The target was a pyridoxamine 5'-phosphate oxidase family protein from Hyphomicrobiales.

Target sequence: MEGRPAVLDAAARAVIERHSLGYVASVNPDGTPNLSPKGMMLALDDHHIVFGEARSPGTLRNIRERPVVEINFVDVLARKGVRVRGCCEIISRESEAFAALRPSFDRWGALADRIRHFVRVRVEAVKPISSPAYDIGAEEEALRSHWKAYYQGL

Starting nanobody (VHH), numbered sequentially along the chain: QVQLVESGGGVVQTGDSLMLSCTVSGHISGIDHMGWFRQTPRKQREFVAAILGLTDHAIYGNSVKGRFTVSRDNAKNMVYLRMNSLKPEDTAVYFCAVIPPRSIDFLADDGAEYWGQGTQVTVSS

Predicted starting complex, target first:
């Protein structure tokens, strides 16, 4: 990891906001990796990401034992992303903290009513991910338009 | 089989303009990108420019932005590189290349599928 502060900058928050399907890595009891996509996810502030858990009891079990995750967010069109590592707090449906967080998920409508727990992740490390094409002079709109057209033709 | 033939190279002076052409023969996918790379004797091959197969967007290498323009004529299966404000540092062998759609993220020489034999451009100071 580079020695940058563990703060979600504007670029990282923008990726998370626009591409809220995060791939959450956790550690299984036997030490093997678990990887589970989460669609209801947002940056709460510069230091926290929150996701709603509705269908992934294995992920919740894993973070109860080892409350550390890594999450990839990827703009597949722009070929940019961010990898975030952090420590987890599980927030149960019965808690006042849950009630305080729930309105932030209103944009998911009725789907958010299925959330049984929130997981609040305190950010400890942030690493930008980008296509090597940017290093040689590519601009985002060229990549974005290419991949949009490419995926539409699949 | 696919063949790429570059033309238009030569010896010019600093500040001059030059246009390179690449004729493509054989079957290539209409969604492939067409690009230009250059090589000097003591450096790694460098990406110059590409025109994207699906969108007509152009990508330019950092050292040539604002000076070079890539274009294509699909009816003639030709790709062009217009080089303005040439500098001695632009002296190189210029190669035309076909780049598969998925390789746009890797515009290094590993990403191109077919290459021409190259045309020399020499810019005198």
């Amino acid at each position: 990891m580079e020695g940058r502060p563990a703060v979600l900058d504007a670029a990282a928050r923008a990726v998370i906001e626009r591409h809220s399907l995060g791939y959450v890595a956790s550690v299984n009891p036997d030490g093997t990796p678990n990887l589970s996509p989460k669609g209801m996810m947002l940056a709460l502030d510069d230091h926290h990401i929150v996701f709603g858990e509705a269908r992934s009891p294995g992920t919740l079990r894993n973070i109860r034992e080892r409350p550390v995750v890594e999450i990839n967010f990827v703009d597949v069109l722009a070929r940019k992303g961010v990898r975030v590592r952090g420590c987890c707090e599980i927030i149960s449906r019965e808690s006042e903290a849950f009630a305080a967080l729930r309105p932030s998920f209103d944009r998911w409508g009725a789907l958010a009513d299925r959330i049984r727990h929130f997981v609040r992740v305190r950010v400890e490390a942030v690493k930008p991910i980008s296509s090597p094409a940017y290093d040689i002079g590519a601009e985002e709109e060229a990549l974005r338009s290419h991949w949009k057209a490419y995926y539409q033709g699949l | 089989q696919v063949q790429l033939v570059e033309s238009g190279g030569g010896v010019v002076q600093t500040g001059d303009s030059l246009m390179l052409s690449c004729t493509v023969s054989g079957h290539i996918s209409g969604i492939d990108h067409m690009g230009w790379f250059r090589q000097t004797p003591r450096k790694q091959r460098e990406f110059v420019a590409a025109i994207l197969g699906l969108t007509d967007h152009a990508i330019y290498g950092n050292s040539v932005k604002g000076r070079f323009t890539v274009s294509r004529d699909n009816a003639k299966n030709m790709v062009y590189l217009r080089m303005n404000s040439l500098k001695p540092e632009d002296t190189a062998v210029y190669f035309c290349a076909v780049i598969p759609p998925r390789s746009i993220d890797f515009l290094a020489d590993d990403g191109a599928e077919y290459w021409g034999q190259g045309t020399q451009v020499t810019v005198s100071s």

All structures, and all gains, losses and unchanged outcomes, were computed rather than measured.

## Variant 1: L52R

The replacement L52R made the modelled interaction much weaker. In the parent sequence, the best design at that stage, Leu52 of the binder's CDR2 loop rested against target Ala142. With arginine, the binder could not be placed reliably on the target. A small nonpolar surface probably offered little to a long, charged side chain.

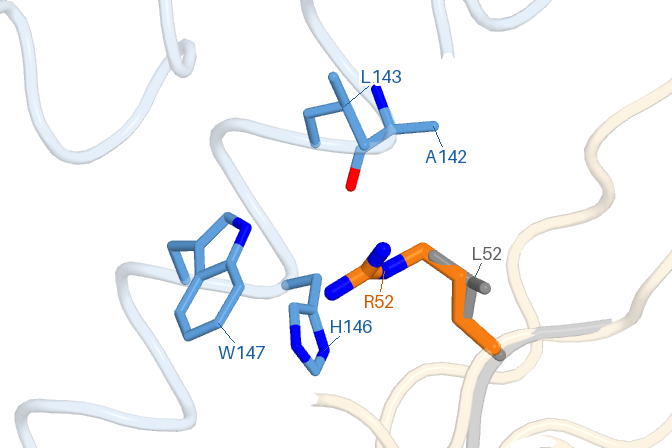
L52R is laid onto the parent pose, with the old side chain in gray, the new one in orange, and target Ala142, Leu143, His146 and Trp147 in blue. These views use one predicted model apiece and draw its polar contacts as dashes; only those that persist from model to model count as bonds in the text.

## Variant 2: F106I

F106I gave a poorer predicted binder. Phe106, in the binder's CDR3, had lain against target Pro132, and no dependable arrangement emerged with isoleucine. Since both side chains are hydrophobic, shape may have mattered: a flat ring can stack on proline in a way that a branched chain cannot.

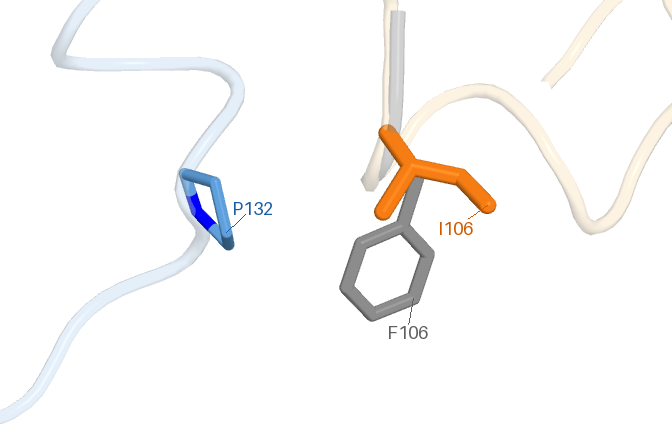
F106I is shown beside target Pro132.

## Variant 3: H33R+I104L

The calculation strongly disfavored H33R+I104L. His33 in CDR1 had touched target His146, while Ile104 in CDR3 had nestled against Leu143, His146 and Trp147 of the same target helix. The new contacts were uncertain. Arginine's length and charge, or leucine's different branching, could have disturbed this shared patch, but neither replacement was tested alone.

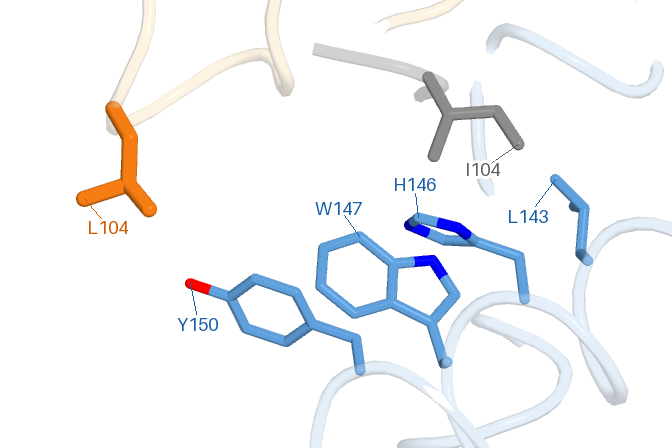
I104L is superimposed on the parent pose near target Leu143, His146, Trp147 and Tyr150.

## Variant 4: L52I+I59Q

L52I+I59Q was predicted to destabilize the complex greatly. Both original CDR2 residues had covered target Ala142, with Ile59 also reaching target Ala138, and the variant had no well-defined binding position. Alanine methyl groups offer no hydrogen bonds to glutamine, which suggested a polarity mismatch, although the altered shape at binder position 52 may also have contributed.

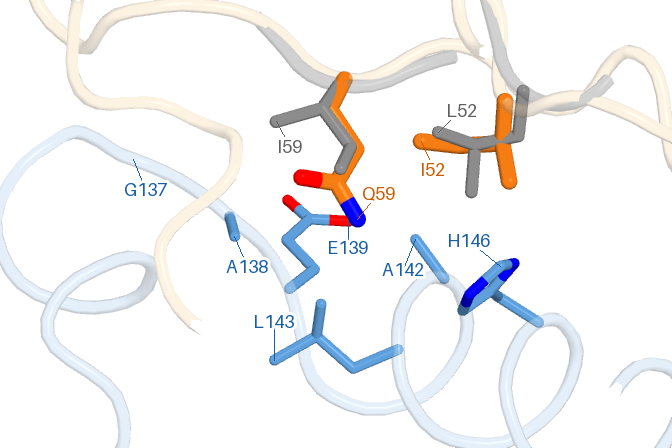
L52I+I59Q is overlaid on the parent pose, with target residues including Ala138, Glu139, Ala142 and His146.

## Variant 5: T55N+P101E

With T55N+P101E, the modelled interaction weakened sharply. Thr55 in CDR2 had contacted target Ser145. Pro101 in CDR3 had leaned on target Tyr150 and made a hydrogen bond from its backbone to target His146. No trustworthy complex was obtained for the variant. Removing proline's ring might have cost nonpolar contact or loosened the loop, but its effect could not be separated from that of T55N.

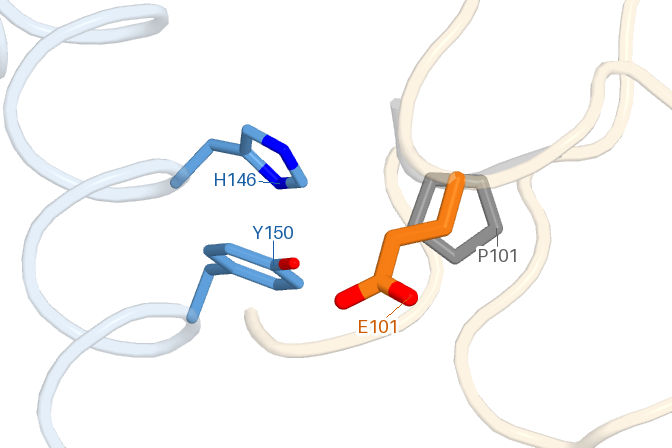
P101E appears with target His146 and Tyr150.

## Variant 6: E113K

E113K left predicted binding essentially unchanged and was not carried forward. Neither glutamate nor lysine at this CDR3 position made a persistent contact with the target, which probably explained why even a reversal of charge was tolerated.

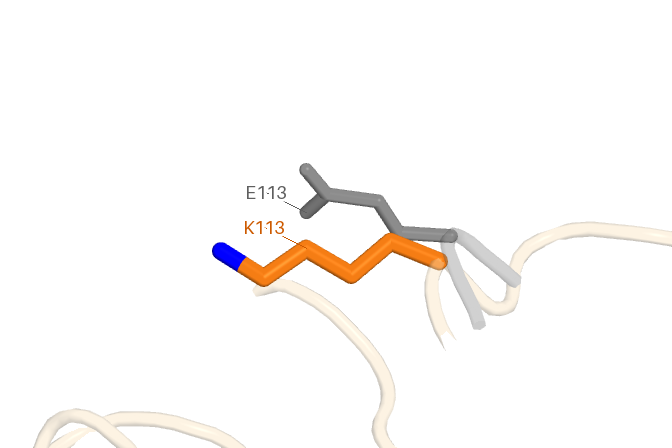
E113K is shown with no target residue close enough to be drawn.

## Variant 7: H57D+L107M

H57D+L107M produced a far poorer predicted binder. In the parent sequence, His57 of CDR2 met target Ala142, and Leu107 of CDR3 met target Ile136. The variant's placement was unresolved. Aspartate may have been repelled by nearby target Glu141, or flexible methionine may have fitted less snugly than leucine.

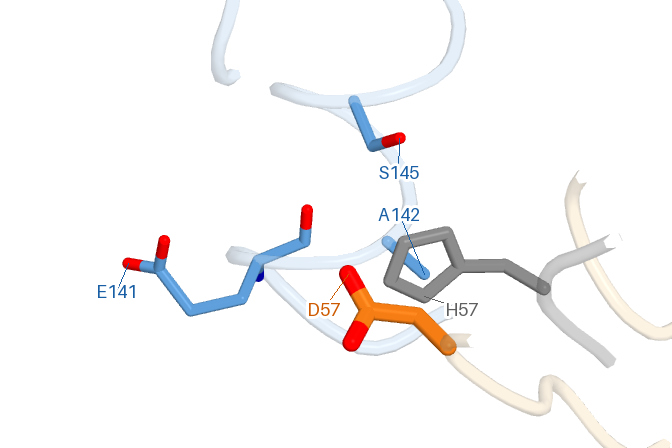
H57D is drawn alongside target Glu141, Ala142 and Ser145.

## Variant 8: I104G

I104G was heavily disfavored by the calculation. It removed the binder side chain that had fitted against target Leu143, His146 and Trp147, and no reliable binding geometry remained. Glycine both gives up hydrophobic surface and frees the backbone, so the result suggested that Ile104 helped anchor CDR3 on the helix.

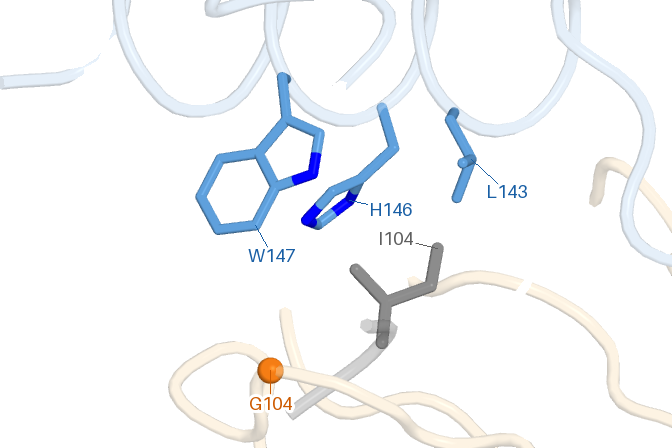
I104G is laid onto the parent pose beside target Leu143, His146 and Trp147.

## Variant 9: I104W+D105L

The modelled interaction became weaker with I104W+D105L. Binder Asp105 had formed a salt bridge with target Arg79, a hydrogen bond with Ser131 and a backbone-to-backbone hydrogen bond with Ala133. A leucine side chain can supply neither charge nor hydrogen bonds, and tryptophan may have been too bulky for the site of Ile104. The new contacts could not be established, leaving both explanations open.

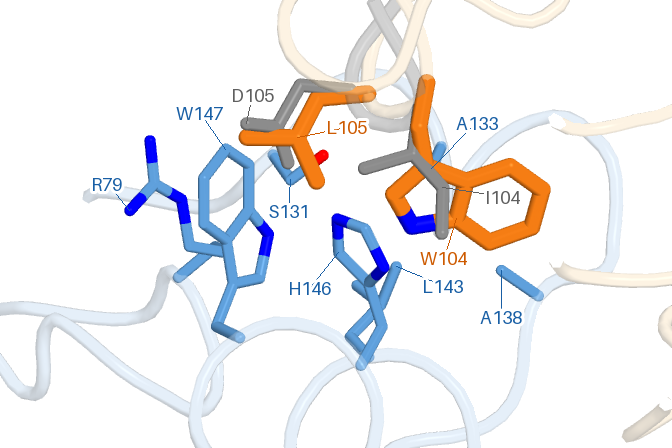
I104W+D105L is superimposed on the parent pose, with target residues including Arg79, Ser131, Leu143 and Trp147.

## Variant 10: I59Y+D105H

A large destabilization was predicted for I59Y+D105H. Tyrosine introduced a broad ring where binder Ile59 had fitted against target Ala138 and Ala142, while histidine removed the negative charge facing target Arg79. No convincing complex resulted. Both variants lacking Asp105 thus fared poorly, consistent with a useful salt bridge, though each carried a second replacement.

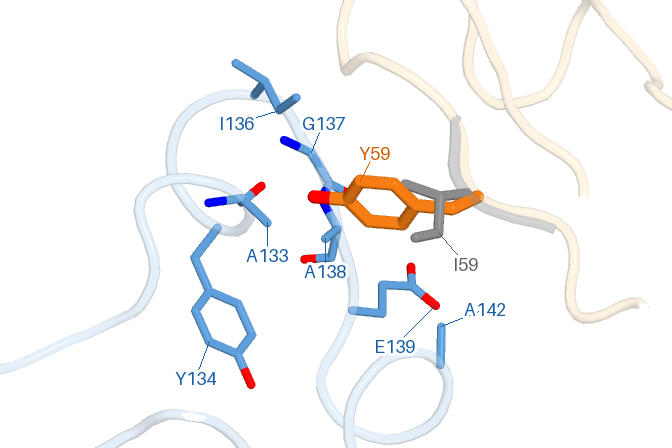
I59Y is overlaid on the parent pose among target residues including Ile136, Ala138, Glu139 and Ala142.

## Variant 11: L107Y

L107Y made the nanobody a much poorer predicted binder. Its Leu107 had formed an aliphatic contact with target Ile136, whereas the tyrosine variant could not be positioned with confidence. The larger, rigid ring and its polar hydroxyl were probably hard to accommodate on this nonpolar patch.

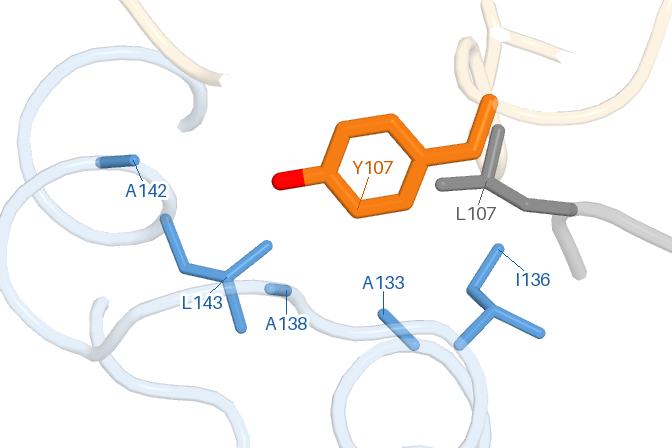
L107Y is shown with target Ala133, Ile136, Ala138, Ala142 and Leu143.

## Variant 12: F106R+L107S

F106R+L107S greatly weakened the modelled interaction. The two neighboring CDR3 residues had covered target Pro132 and Ile136, and their replacements yielded no dependable structure of the complex. Charged arginine and small, polar serine plausibly left this hydrophobic stretch poorly covered, although their individual effects were unknown.

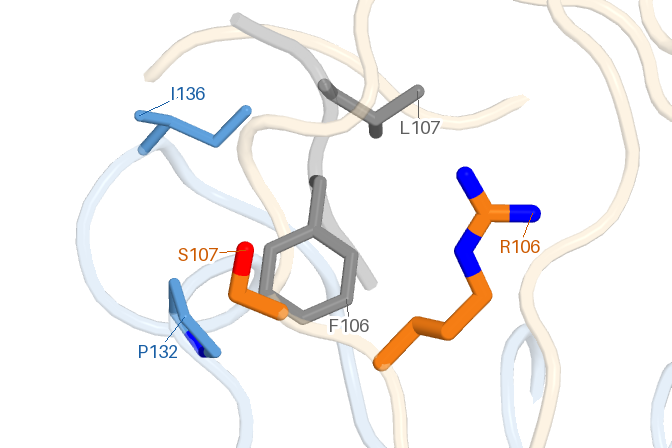
F106R+L107S is laid onto the parent pose near target Pro132 and Ile136.

## Variant 13: H33N

H33N was predicted to stabilize the complex, and this variant became the parent sequence. Whereas His33 in CDR1 had pressed against target His146, the smaller asparagine only grazed it.

Contacts also shifted elsewhere. Binder Asn62 gained a hydrogen bond to the backbone of target Ile136, and binder Asp105 gained a backbone hydrogen bond to target Ser131 and contact with Trp147. Meanwhile, binder Arg102 and Ile104 lost their close fit against target Trp147 and Leu143, respectively. The benefit may therefore have been indirect, with a smaller residue allowing the interface to settle differently.

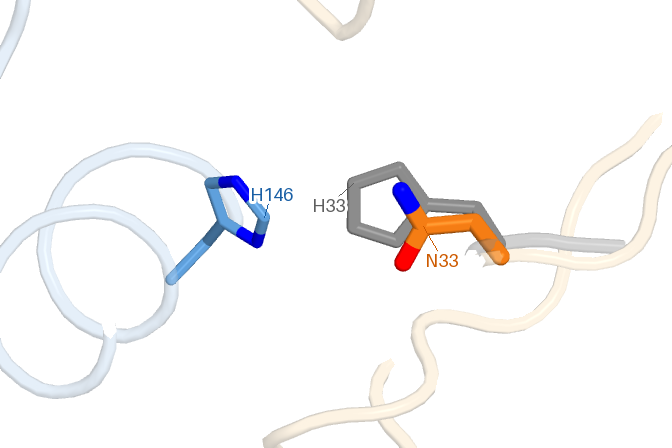
H33N appears beside target His146.

## Variant 14: P101L+R102G

Added to the new parent sequence, P101L+R102G was strongly disfavored by the calculation and was not retained. Binder Leu101 preserved the backbone hydrogen bond to target His146 and the contact with Tyr150. Binder Arg102 had only brushed target Trp147 and Tyr150, and glycine kept just a faint contact with Trp147. Binder Asp105 also ceased to rest against that tryptophan.

These modest changes did not explain so large a penalty. Losing a proline while gaining a glycine may have made CDR3 too flexible.

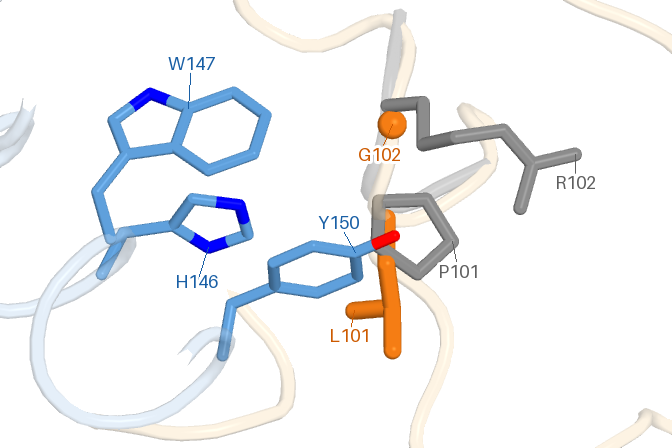
P101L+R102G is drawn with target His146, Trp147 and Tyr150.

## Variant 15: I31S+F106H

The modelled interaction grew stronger with I31S+F106H, and both replacements joined H33N in the parent sequence. Position 31 in CDR1 had no lasting target contact before or after. Binder His106 only skimmed target Pro132, where phenylalanine had sat closely, and binder Asp105 lost its recently gained backbone hydrogen bond to target Ser131 and its contact with Trp147.

The contacts did not account for the improvement, and neither replacement could be credited alone. Histidine did retain a flat ring, unlike the isoleucine and arginine tried earlier at position 106.

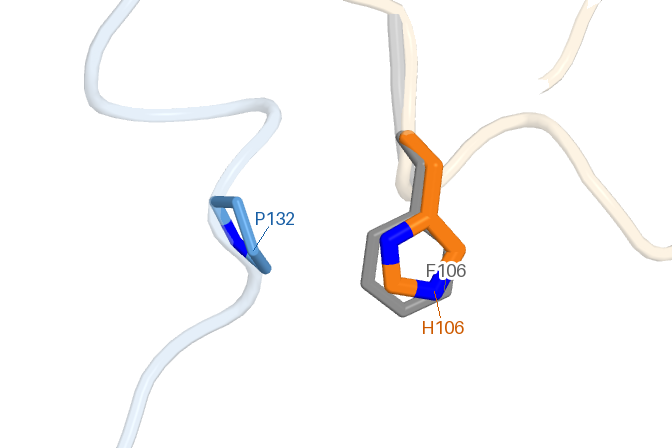
F106H is shown next to target Pro132.

## Variant 16: L52Y+T55Y

L52Y+T55Y was a far poorer predicted binder than the parent sequence, which was kept. Binder Leu52 and Thr55 had sat against target Ala142 and Ser145, and with two tyrosines no reliable placement was found. The rings may have crowded CDR2 against the helix. All three variants that replaced Leu52 fared badly, suggesting a preference for leucine's shape, although only L52R tested the position alone.

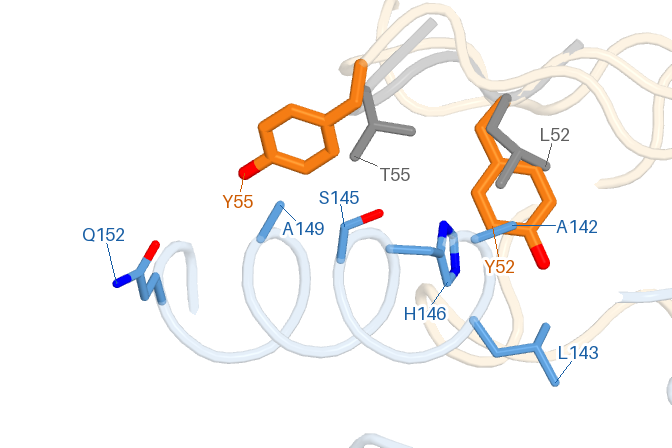
L52Y+T55Y is superimposed on the parent pose, with target residues including Ala142, Ser145, His146 and Ala149.

## The resulting design and its lessons

The best design carried I31S+H33N+F106H. It was a far better predicted binder than the starting nanobody, and its interface was modelled with moderate confidence.

Final sequence: QVQLVESGGGVVQTGDSLMLSCTVSGHISGSDNMGWFRQTPRKQREFVAAILGLTDHAIYGNSVKGRFTVSRDNAKNMVYLRMNSLKPEDTAVYFCAVIPPRSIDHLADDGAEYWGQGTQVTVSS

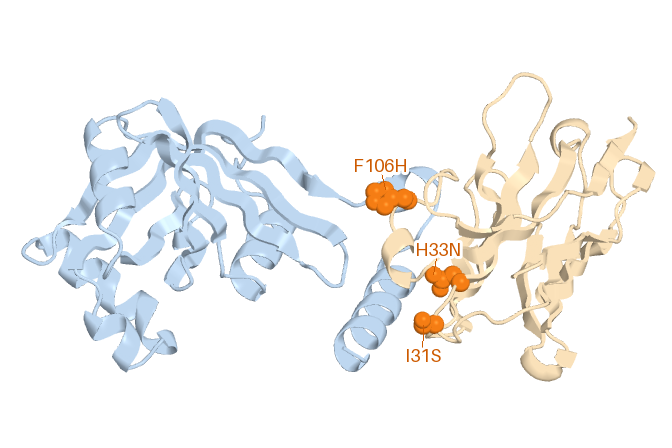
The whole final complex is shown with the target in pale blue, the binder in pale orange and the side chains that differ from the start as orange spheres.

The predictions favored medium-sized aliphatic side chains on the target's nonpolar helical surfaces. Single replacements gave the clearest support to binder Leu52 against target Ala142, Ile104 against His146 and Trp147, and Leu107 against Ala133 and Ile136. Paired replacements gave less direct support to binder Ile59 over target Ala138 and Ala142, Pro101 against Tyr150, Thr55 against Ser145, and His57 beside Glu141 and Ala142. Binder Phe47 and Leu54 extended the hydrophobic surface but were never varied.

Polar contacts completed the modelled interface. An acidic residue at binder position 105 appeared to suit target Arg79 and Ser131, and binder Arg102 hydrogen-bonded to target Tyr150 in the final complex. In the binder's framework, Asn62 bonded to the target backbone and Lys65 paired with target Glu139, although neither was tested.

The predictions also favored a small, neutral asparagine at binder position 33, and Ser31 together with His106. They argued against adding charge at 52, removing the side chain at 104, or placing isoleucine at 106 or tyrosine at 107. More tentatively, they disfavored new bulky rings in CDR2, loss of the charge at 105 and a more flexible CDR3.